The target is the META domain-containing protein from Marinigracilibium pacificum.

Target sequence: MKYTWRLNKIHMSEVNDASSFERIPNISFEKDGWFHGNTGCNIFKGKYKSEGNNLVFELLPITKKECPGRGENDLILSLGKTTNYRIENDLLILSNKEGDLLTYTTGK

Starting nanobody, numbered sequentially along the chain: EVQLVESGGGLVQAGGSLGLSCSASGLTVSSYSMGWYRQAPGKQREFVARIFIDGDIVYADTVKGRFTISRDNAKNTVYLQMNSLKPEDTAVYYCSSTRFNGVEYWGQGTLVTVSS

This is the structural model for those sequences.
């Protein structure tokens, strides 16, 4: 089953306007170990590896244009720090040993 | 102790070809995603090509069809064959290595100059 996941929360950020991305960032997982996504501005893709609840990314940024807001670096850093995931209802929660990093949802 | 050493850079005429090598020590190239980046003076370092651990390859759009990345596991070496070179390919080319959750290693770079 494949979904496009839309960013809900960046847990390392304390800004009230964390949703101020120009467009809502998303991420999609493909069956052959590829993933792709965006920051609402820049595009990224790469390889992911998943076993059980473990999930790790090897990120390859495709574009590097300047973008409004400050959430992009936190989003990219959070993806790189991810080691685990869980799905709770409509939420995809990416985490590591220190805690939750990103929350995505299936909603538009 | 990890070293990535690029070689093969030099001056070449537009339309020409040049092959770069990246010799690795302190790591095994088959256990890492290996890649090439480049940096022109005054510009940000940009992605050129990557060969992933599983052998899948990605190129930047600006080099697709002209550049070929490969690796020789027996020689612990990664290559970048550059054909149909253009003046805008002029840059210092860097070999890189990484993997999931990984520390990145970089070479010191080799200069490629493409004259018109």
């Amino acid at each position: 089953m494949k979904y496009t996941w839309r960013l809900n929360k960046i847990h390392m950020s304390e800004v009230n306007d964390a949703s101020s991305f120009e467009r809502i960032p998303n991420i999609s997982f493909e069956k052959d170990g590829w993933f792709h996504g965006n920051t609402g501005c820049n595009i990224f893709k790469g390889k992911y590896k998943s076993e059980g609840n473990n999930l790790v990314f090897e990120l390859l940024p495709i574009t590097k244009k300047e973008c409004p807001g400050r959430g992009e670096n936190d989003l990219i850093l959070s993806l790189g720090k991810t080691t685990n995931y869980r799905i709770e209802n409509d939420l995809l929660i990416l985490s590591n040993k220190e805690g939750d990093l990103l929350t995505y949802t299936t909603g538009k | 102790e990890v070293q990535l050493v690029e070689s093969g850079g030099g001056l070449v005429q537009a339309g020409g070809s040049l092959g770069l090598s990246c010799s690795a020590s302190g790591l095994t190239v088959s256990s890492y995603s290996m890649g090439w980046y480049r940096q022109a003076p005054g510009k940000q370092r940009e992605f050129v090509a990557r060969i992933f651990i599983d052998g899948d390859i990605v190129y930047a759009d600006t080099v697709k069809g002209r550049f070929t990345i490969s690796r020789d596991n027996a020689k612990n070496t990664v290559y970048l064959q550059m054909n149909s070179l253009k003046p805008e390919d002029t840059a210092v080319y860097y070999c890189s290595s990484t993997r999931f959750n990984g520390v990145e290693y970089w070479g010191q770079g080799t200069l490629v100059t493409v004259s018109s």

None of these binders has been made or tested, and all structures and binding effects are predictions.

The first design mutates the binder from V to I at position 58 and N to S at position 101. V58, in CDR2, rests against target W34, K45 and L60, while N101, in CDR3, only grazes target V56, F57, G80, T82 and T83. The predicted effect is strongly negative, so the starting nanobody remains the incumbent. The variant has no reliable placement on the target, which leaves the cause open.

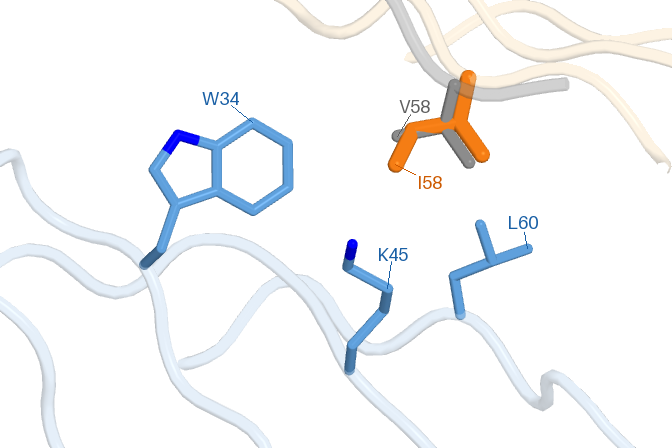
V to I at position 58 beside target W34, K45 and L60, with the old side chain gray, the new one orange and target residues blue. These views use one predicted model apiece and draw its polar contacts as dashes; only those that persist from model to model count as bonds in the text.

Two CDR2 mutations come next, F to H at position 52 and D to L at position 54. F52 lies against target W34, K47 and E58, and D54 forms a salt bridge with that same lysine. The result is a large predicted loss, with no dependable pose. Histidine offers less hydrophobic surface and leucine cannot pair with a charge, so either could be responsible.

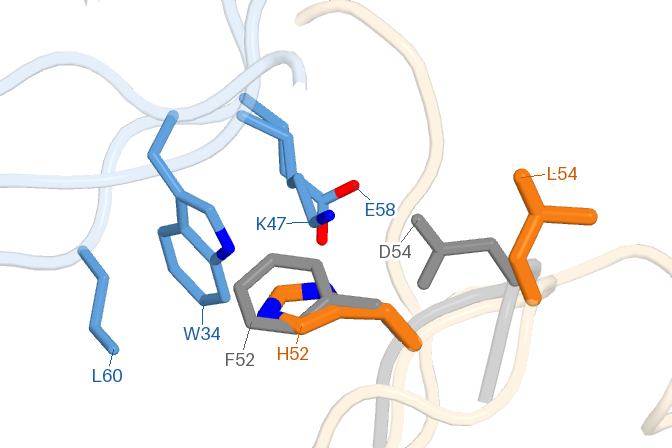
H52 and L54 overlaid on the incumbent's pose, near target W34, K47, E58 and L60.

S to Y at position 33, in CDR1, is paired with T to N at position 98, in CDR3. Both original residues meet target E58, the serine through a hydrogen bond and the threonine through packing. The predicted effect is heavily negative, and the docking becomes uncertain. A tyrosine may simply be too big for the space beside the glutamate.

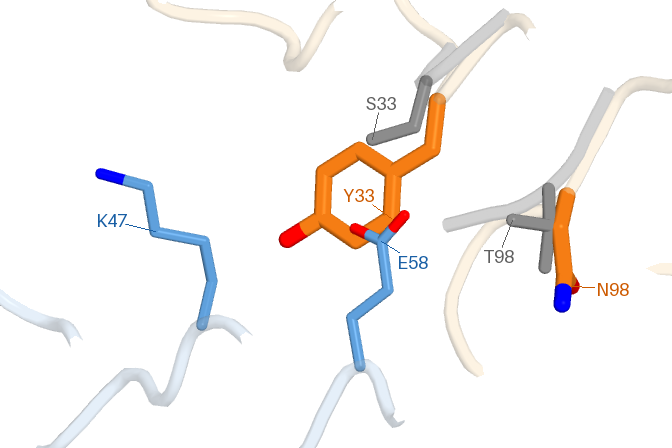
Y33 and N98 laid onto the incumbent's pose, with target K47 and E58.

The following design takes D to N at position 54 and D to P at position 56. Each aspartate makes a salt bridge to target K47, and D56 also leans on that lysine and on target W34, to which it hydrogen bonds. A large predicted loss follows, without a trustworthy pose. Removing both negative charges facing the lysine is a plausible cause, though proline could also distort CDR2.

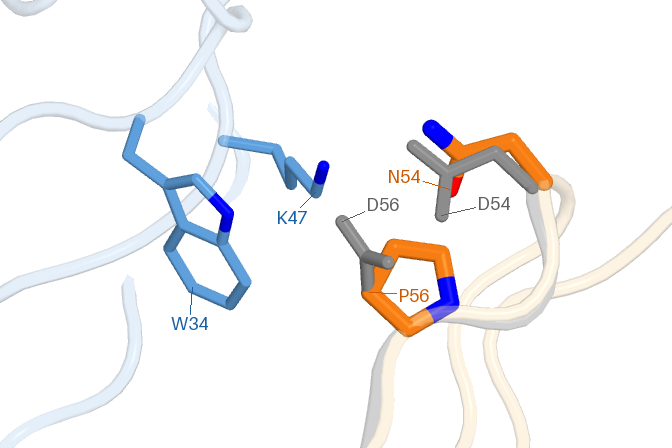
N54 and P56 superimposed on the incumbent's pose, near target W34 and K47.

R to M at position 50 comes with N to Y at position 101. In the incumbent, R50 of CDR2 forms a salt bridge with target E58, and N101 skims the surface around target G80. Here the predicted effect is sharply negative. With no credible pose and two very different substitutions, this does not establish that the salt bridge is needed.

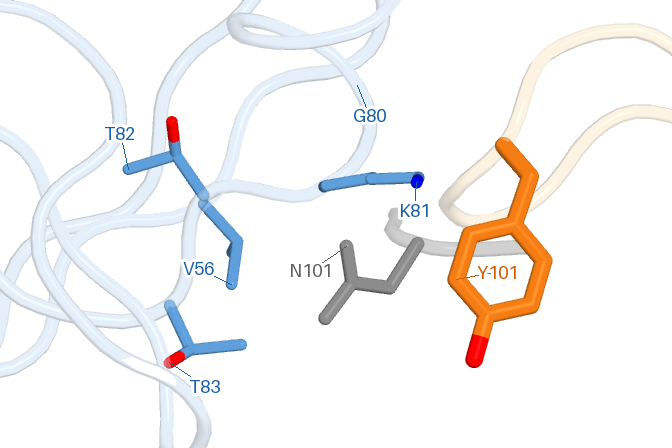
Y101 overlaid on the incumbent's pose, with target V56, G80, K81, T82 and T83.

Another design combines D to E at position 56 with N to F at position 101. D56 engages target W34 and K47, whereas N101 makes only glancing contact. The pair gives a large predicted loss and no settled placement. Glutamate preserves the charge but reaches farther, so geometry may matter at 56, or the new ring at 101 may be at fault.

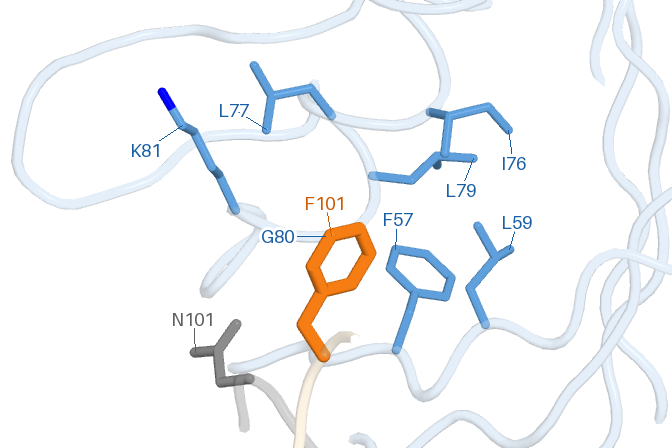
F101 laid onto the incumbent's pose, among target F57, L59, I76, L77 and G80.

F to M at position 52 is tried with N to G at position 101, replacing the ring against target W34, K47 and E58 and the asparagine near target G80. The predicted effect is strongly negative, and the pose is unreliable. Flexible methionine may be a poor substitute for a flat ring, while glycine could loosen CDR3.

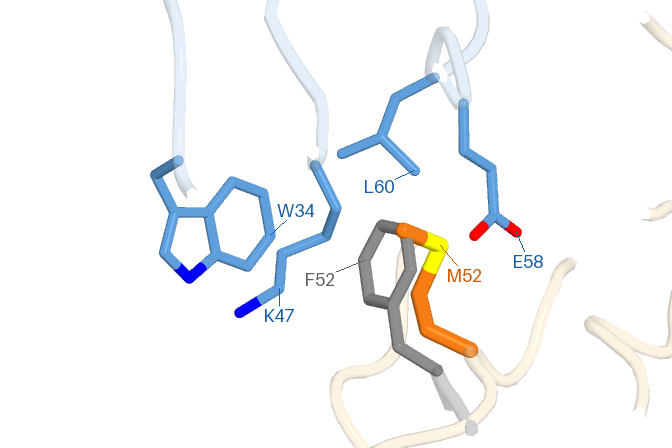
F to M at position 52, with target W34, K47, E58 and L60.

Within CDR2, I to E at position 53 joins V to I at position 58. I53 has no consistent contact with the target, while V58 sits against target W34, K45 and L60. This is a predicted loss, with no convincing pose. Both designs containing I58 fall behind, which suggests limited room there, although neither tests it alone.

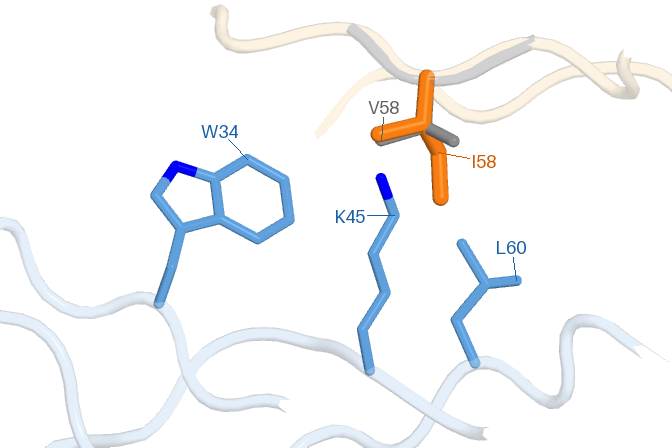
I58 superimposed on the incumbent's pose, beside target W34, K45 and L60.

Next are D to Y at position 56 and F to Q at position 100. D56 works against target W34 and K47, and F100, in CDR3, spreads across target K47, Y48, K49, V56, F57 and E58. The predicted loss is large, and the binder cannot be placed with confidence. Giving up a charge pair and a broad aromatic contact together probably costs too much.

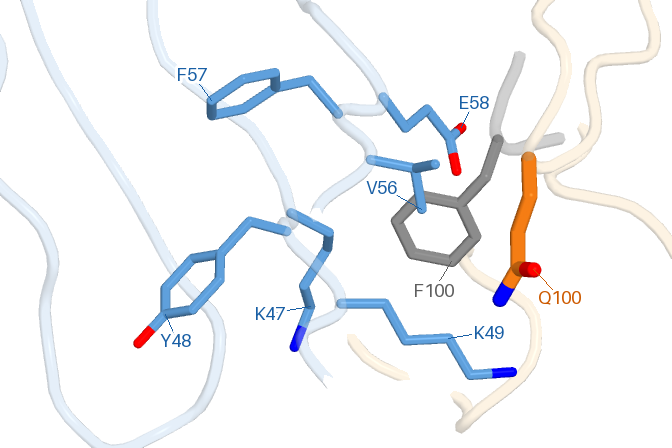
Q100 overlaid on the incumbent's pose, with target K47, Y48, K49, V56, F57 and E58.

S to D at position 33 accompanies F to Y at position 52. S33 hydrogen bonds to target E58, and F52 covers that glutamate along with target W34 and K47. The predicted effect is markedly negative, leaving no reliable pose. An aspartate could repel the glutamate, and the tyrosine's hydroxyl may be hard to accommodate.

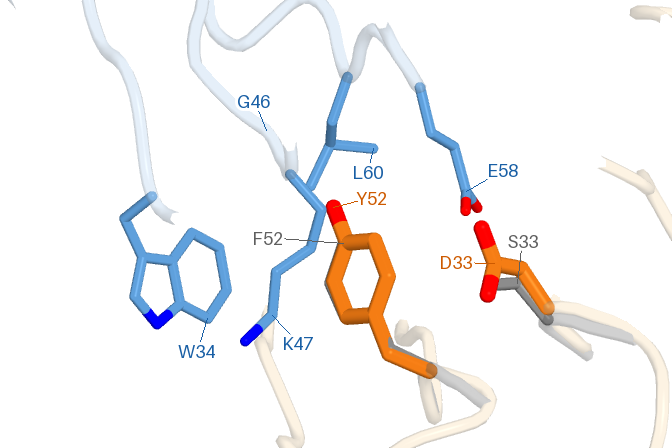
D33 and Y52 laid onto the incumbent's pose, near target W34, G46, K47, E58 and L60.

S to R at position 33 and D to L at position 56 replace a hydrogen-bond partner of target E58 and a salt-bridge partner of target K47. A large predicted loss results, with the docking unresolved. Arginine complements glutamate in charge, but it may not fit here, and leucine offers the lysine no countercharge.

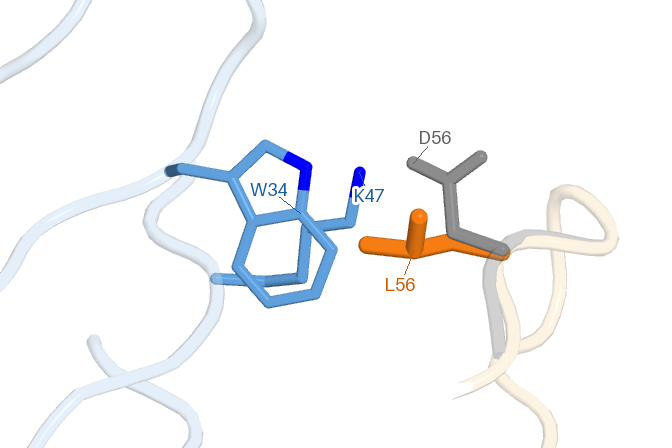
L56 superimposed on the incumbent's pose, beside target W34 and K47.

This design puts in two tyrosines, F to Y at position 52 and D to Y at position 56. Both original residues touch target W34 and K47. The predicted effect is strongly negative, and no dependable pose emerges. The rings may crowd each other on this shared patch, besides removing a negative charge.

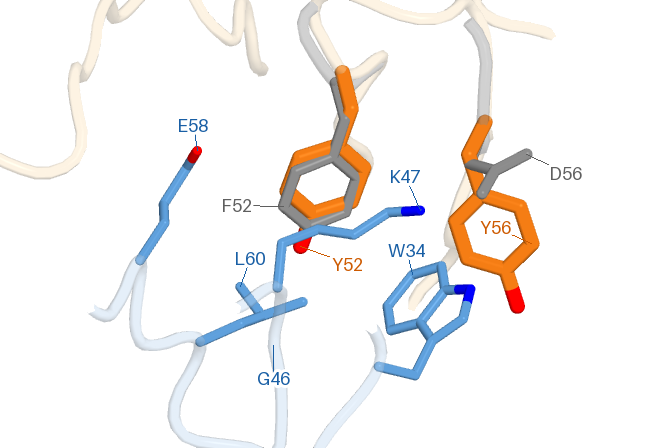
Y52 and Y56 overlaid on the incumbent's pose, with target W34, G46, K47, E58 and L60.

F to N at position 52 is combined with T to Y at position 98. Both starting residues press against target E58, with F52 also reaching target W34 and K47. The outcome is a large predicted loss and an uncertain placement. Small, polar asparagine probably cannot reproduce the ring's packing, and tyrosine may overfill position 98.

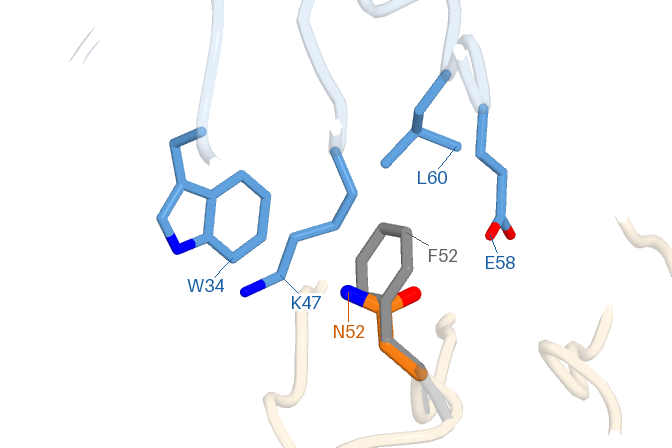
N52 laid onto the incumbent's pose, near target W34, K47, E58 and L60.

V to T at position 58 goes in with N to S at position 101. V58 contacts target W34, K45 and L60, and N101 brushes the region around target G80. The predicted effect is heavily negative, with no trustworthy pose. Threonine keeps valine's shape but brings a hydroxyl to a largely nonpolar contact. However, S101 also appears in the first design and could contribute to both losses.

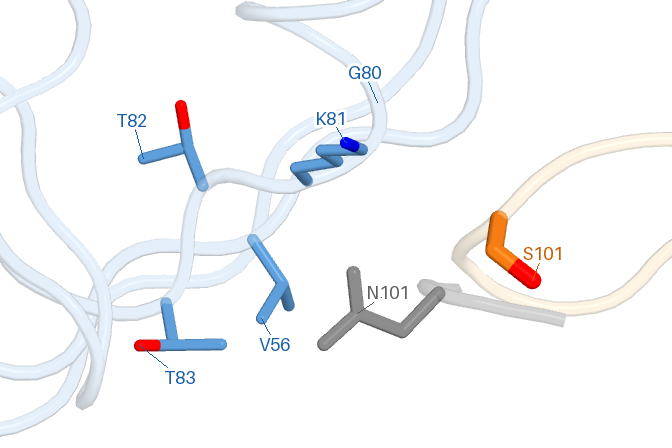
S101 superimposed on the incumbent's pose, with target V56, G80, K81, T82 and T83.

F to M at position 52 returns, now with N to I at position 101. F52 lies on target W34, K47 and E58, and N101 is only loosely engaged. The predicted loss is large, and the pose doubtful. Every design replacing F52 has lost ground, which points toward a preference for phenylalanine, though each carries a second mutation.

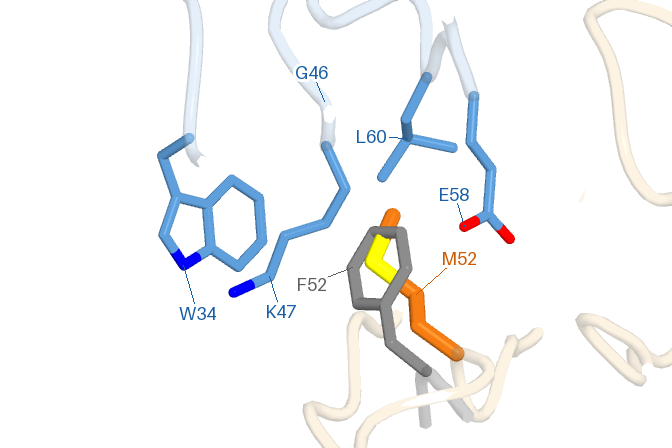
F to M at position 52, among target W34, G46, K47, E58 and L60.

S to G at position 33 and R to A at position 50 shorten two side chains that meet target E58, one by a hydrogen bond and the other by a salt bridge. The predicted effect is strongly positive, and this design becomes the incumbent. G33 now hydrogen bonds to the glutamate through its backbone, A50 rests on target L60, and the pose shifts.

In the binder's framework, Y37 gains a hydrogen bond to the backbone of target P61 and contact with target K64, while F47 reaches target I62. Binder D56 loses its hydrogen bond to target W34, and both D56 and F100 stop packing against target K47. Less bulk probably lets the nanobody settle into a better fit, although neither mutation can take the credit alone.

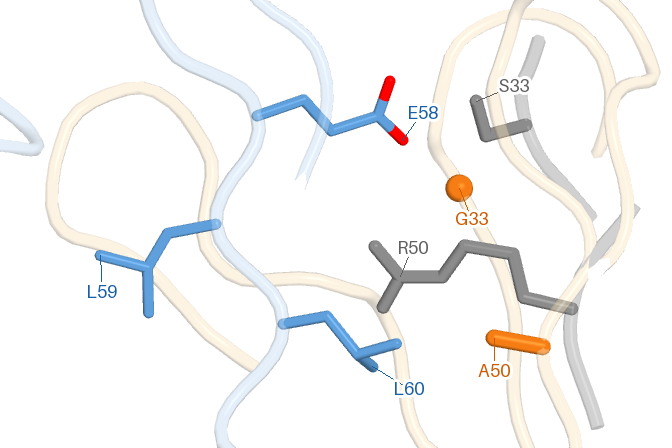
G33 and A50 with target E58, L59 and L60.

On this background come G to S at position 33 and I to R at position 53. Both incumbent residues hydrogen bond to target E58 through their backbones, and I53 also lies against it. The result is a predicted loss, so G33 and I53 stay. S33 hydrogen bonds to the glutamate and presses against it, while R53 keeps the isoleucine's contacts and adds a salt bridge. These added contacts do not explain the loss, though the serine may crowd a site that suits glycine.

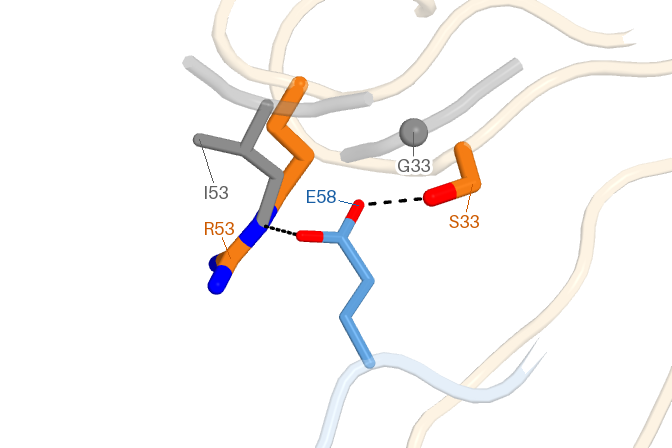
S33 and R53 around target E58.

In CDR3, F to Y at position 100 is paired with N to L at position 101. In the incumbent, F100 rests on target E58 and N101 just grazes target G80. This brings a predicted gain, and both mutations are kept. Y100 maintains the contact with the glutamate, and L101 now sits against target V56. That nonpolar pairing is a plausible source of the gain, but the tyrosine may contribute too.

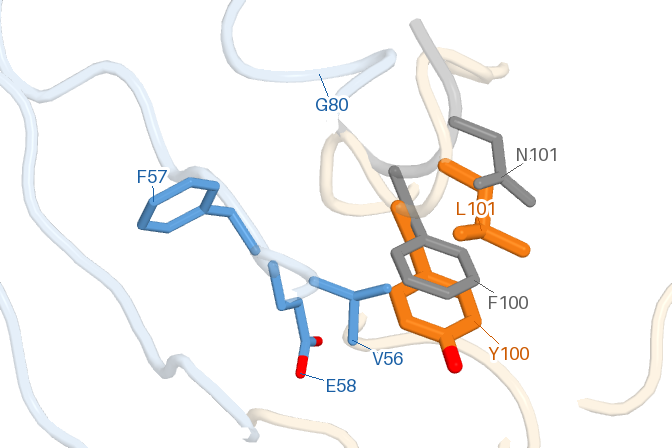
Y100 and L101 with target V56, F57, E58 and G80.

That design is the best overall, carrying G33, A50, Y100 and L101, with a confidently modelled interface and a large predicted gain over the start.

Final sequence: EVQLVESGGGLVQAGGSLGLSCSASGLTVSSYGMGWYRQAPGKQREFVAAIFIDGDIVYADTVKGRFTISRDNAKNTVYLQMNSLKPEDTAVYYCSSTRYLGVEYWGQGTLVTVSS

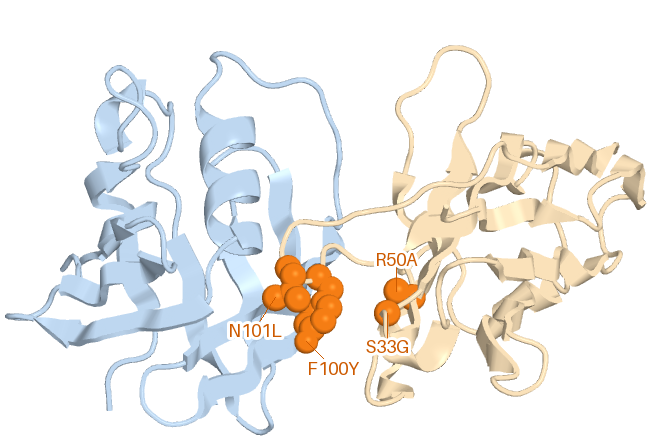
The final complex, with the target pale blue, the binder pale orange and side chains that differ from the start as orange spheres.

The predictions favor a close fit around target E58, with hydrogen bonds from the binder's backbone at G33 and I53 and from T98. They favor small residues at binder positions 33 and 50, with alanine at 50 against target L60. The patch around target W34 and K47 appears to suit phenylalanine at 52, aspartates at 54 and 56, and a compact valine at 58.

In CDR3, the favored arrangement has an aromatic at 100 and leucine at 101 against target V56, while R99 and G102 form backbone hydrogen bonds with target L59 and G80. Framework residues Y37, Q44, F47 and W106 extend the interface toward the target loop carrying I62, K64 and K65.

The predictions argue against adding bulk at 33, replacing F52, or removing the negative charges facing target K47, though all this evidence comes from paired mutations. They also give no reason to chase a salt bridge to target E58, since the best design does without one.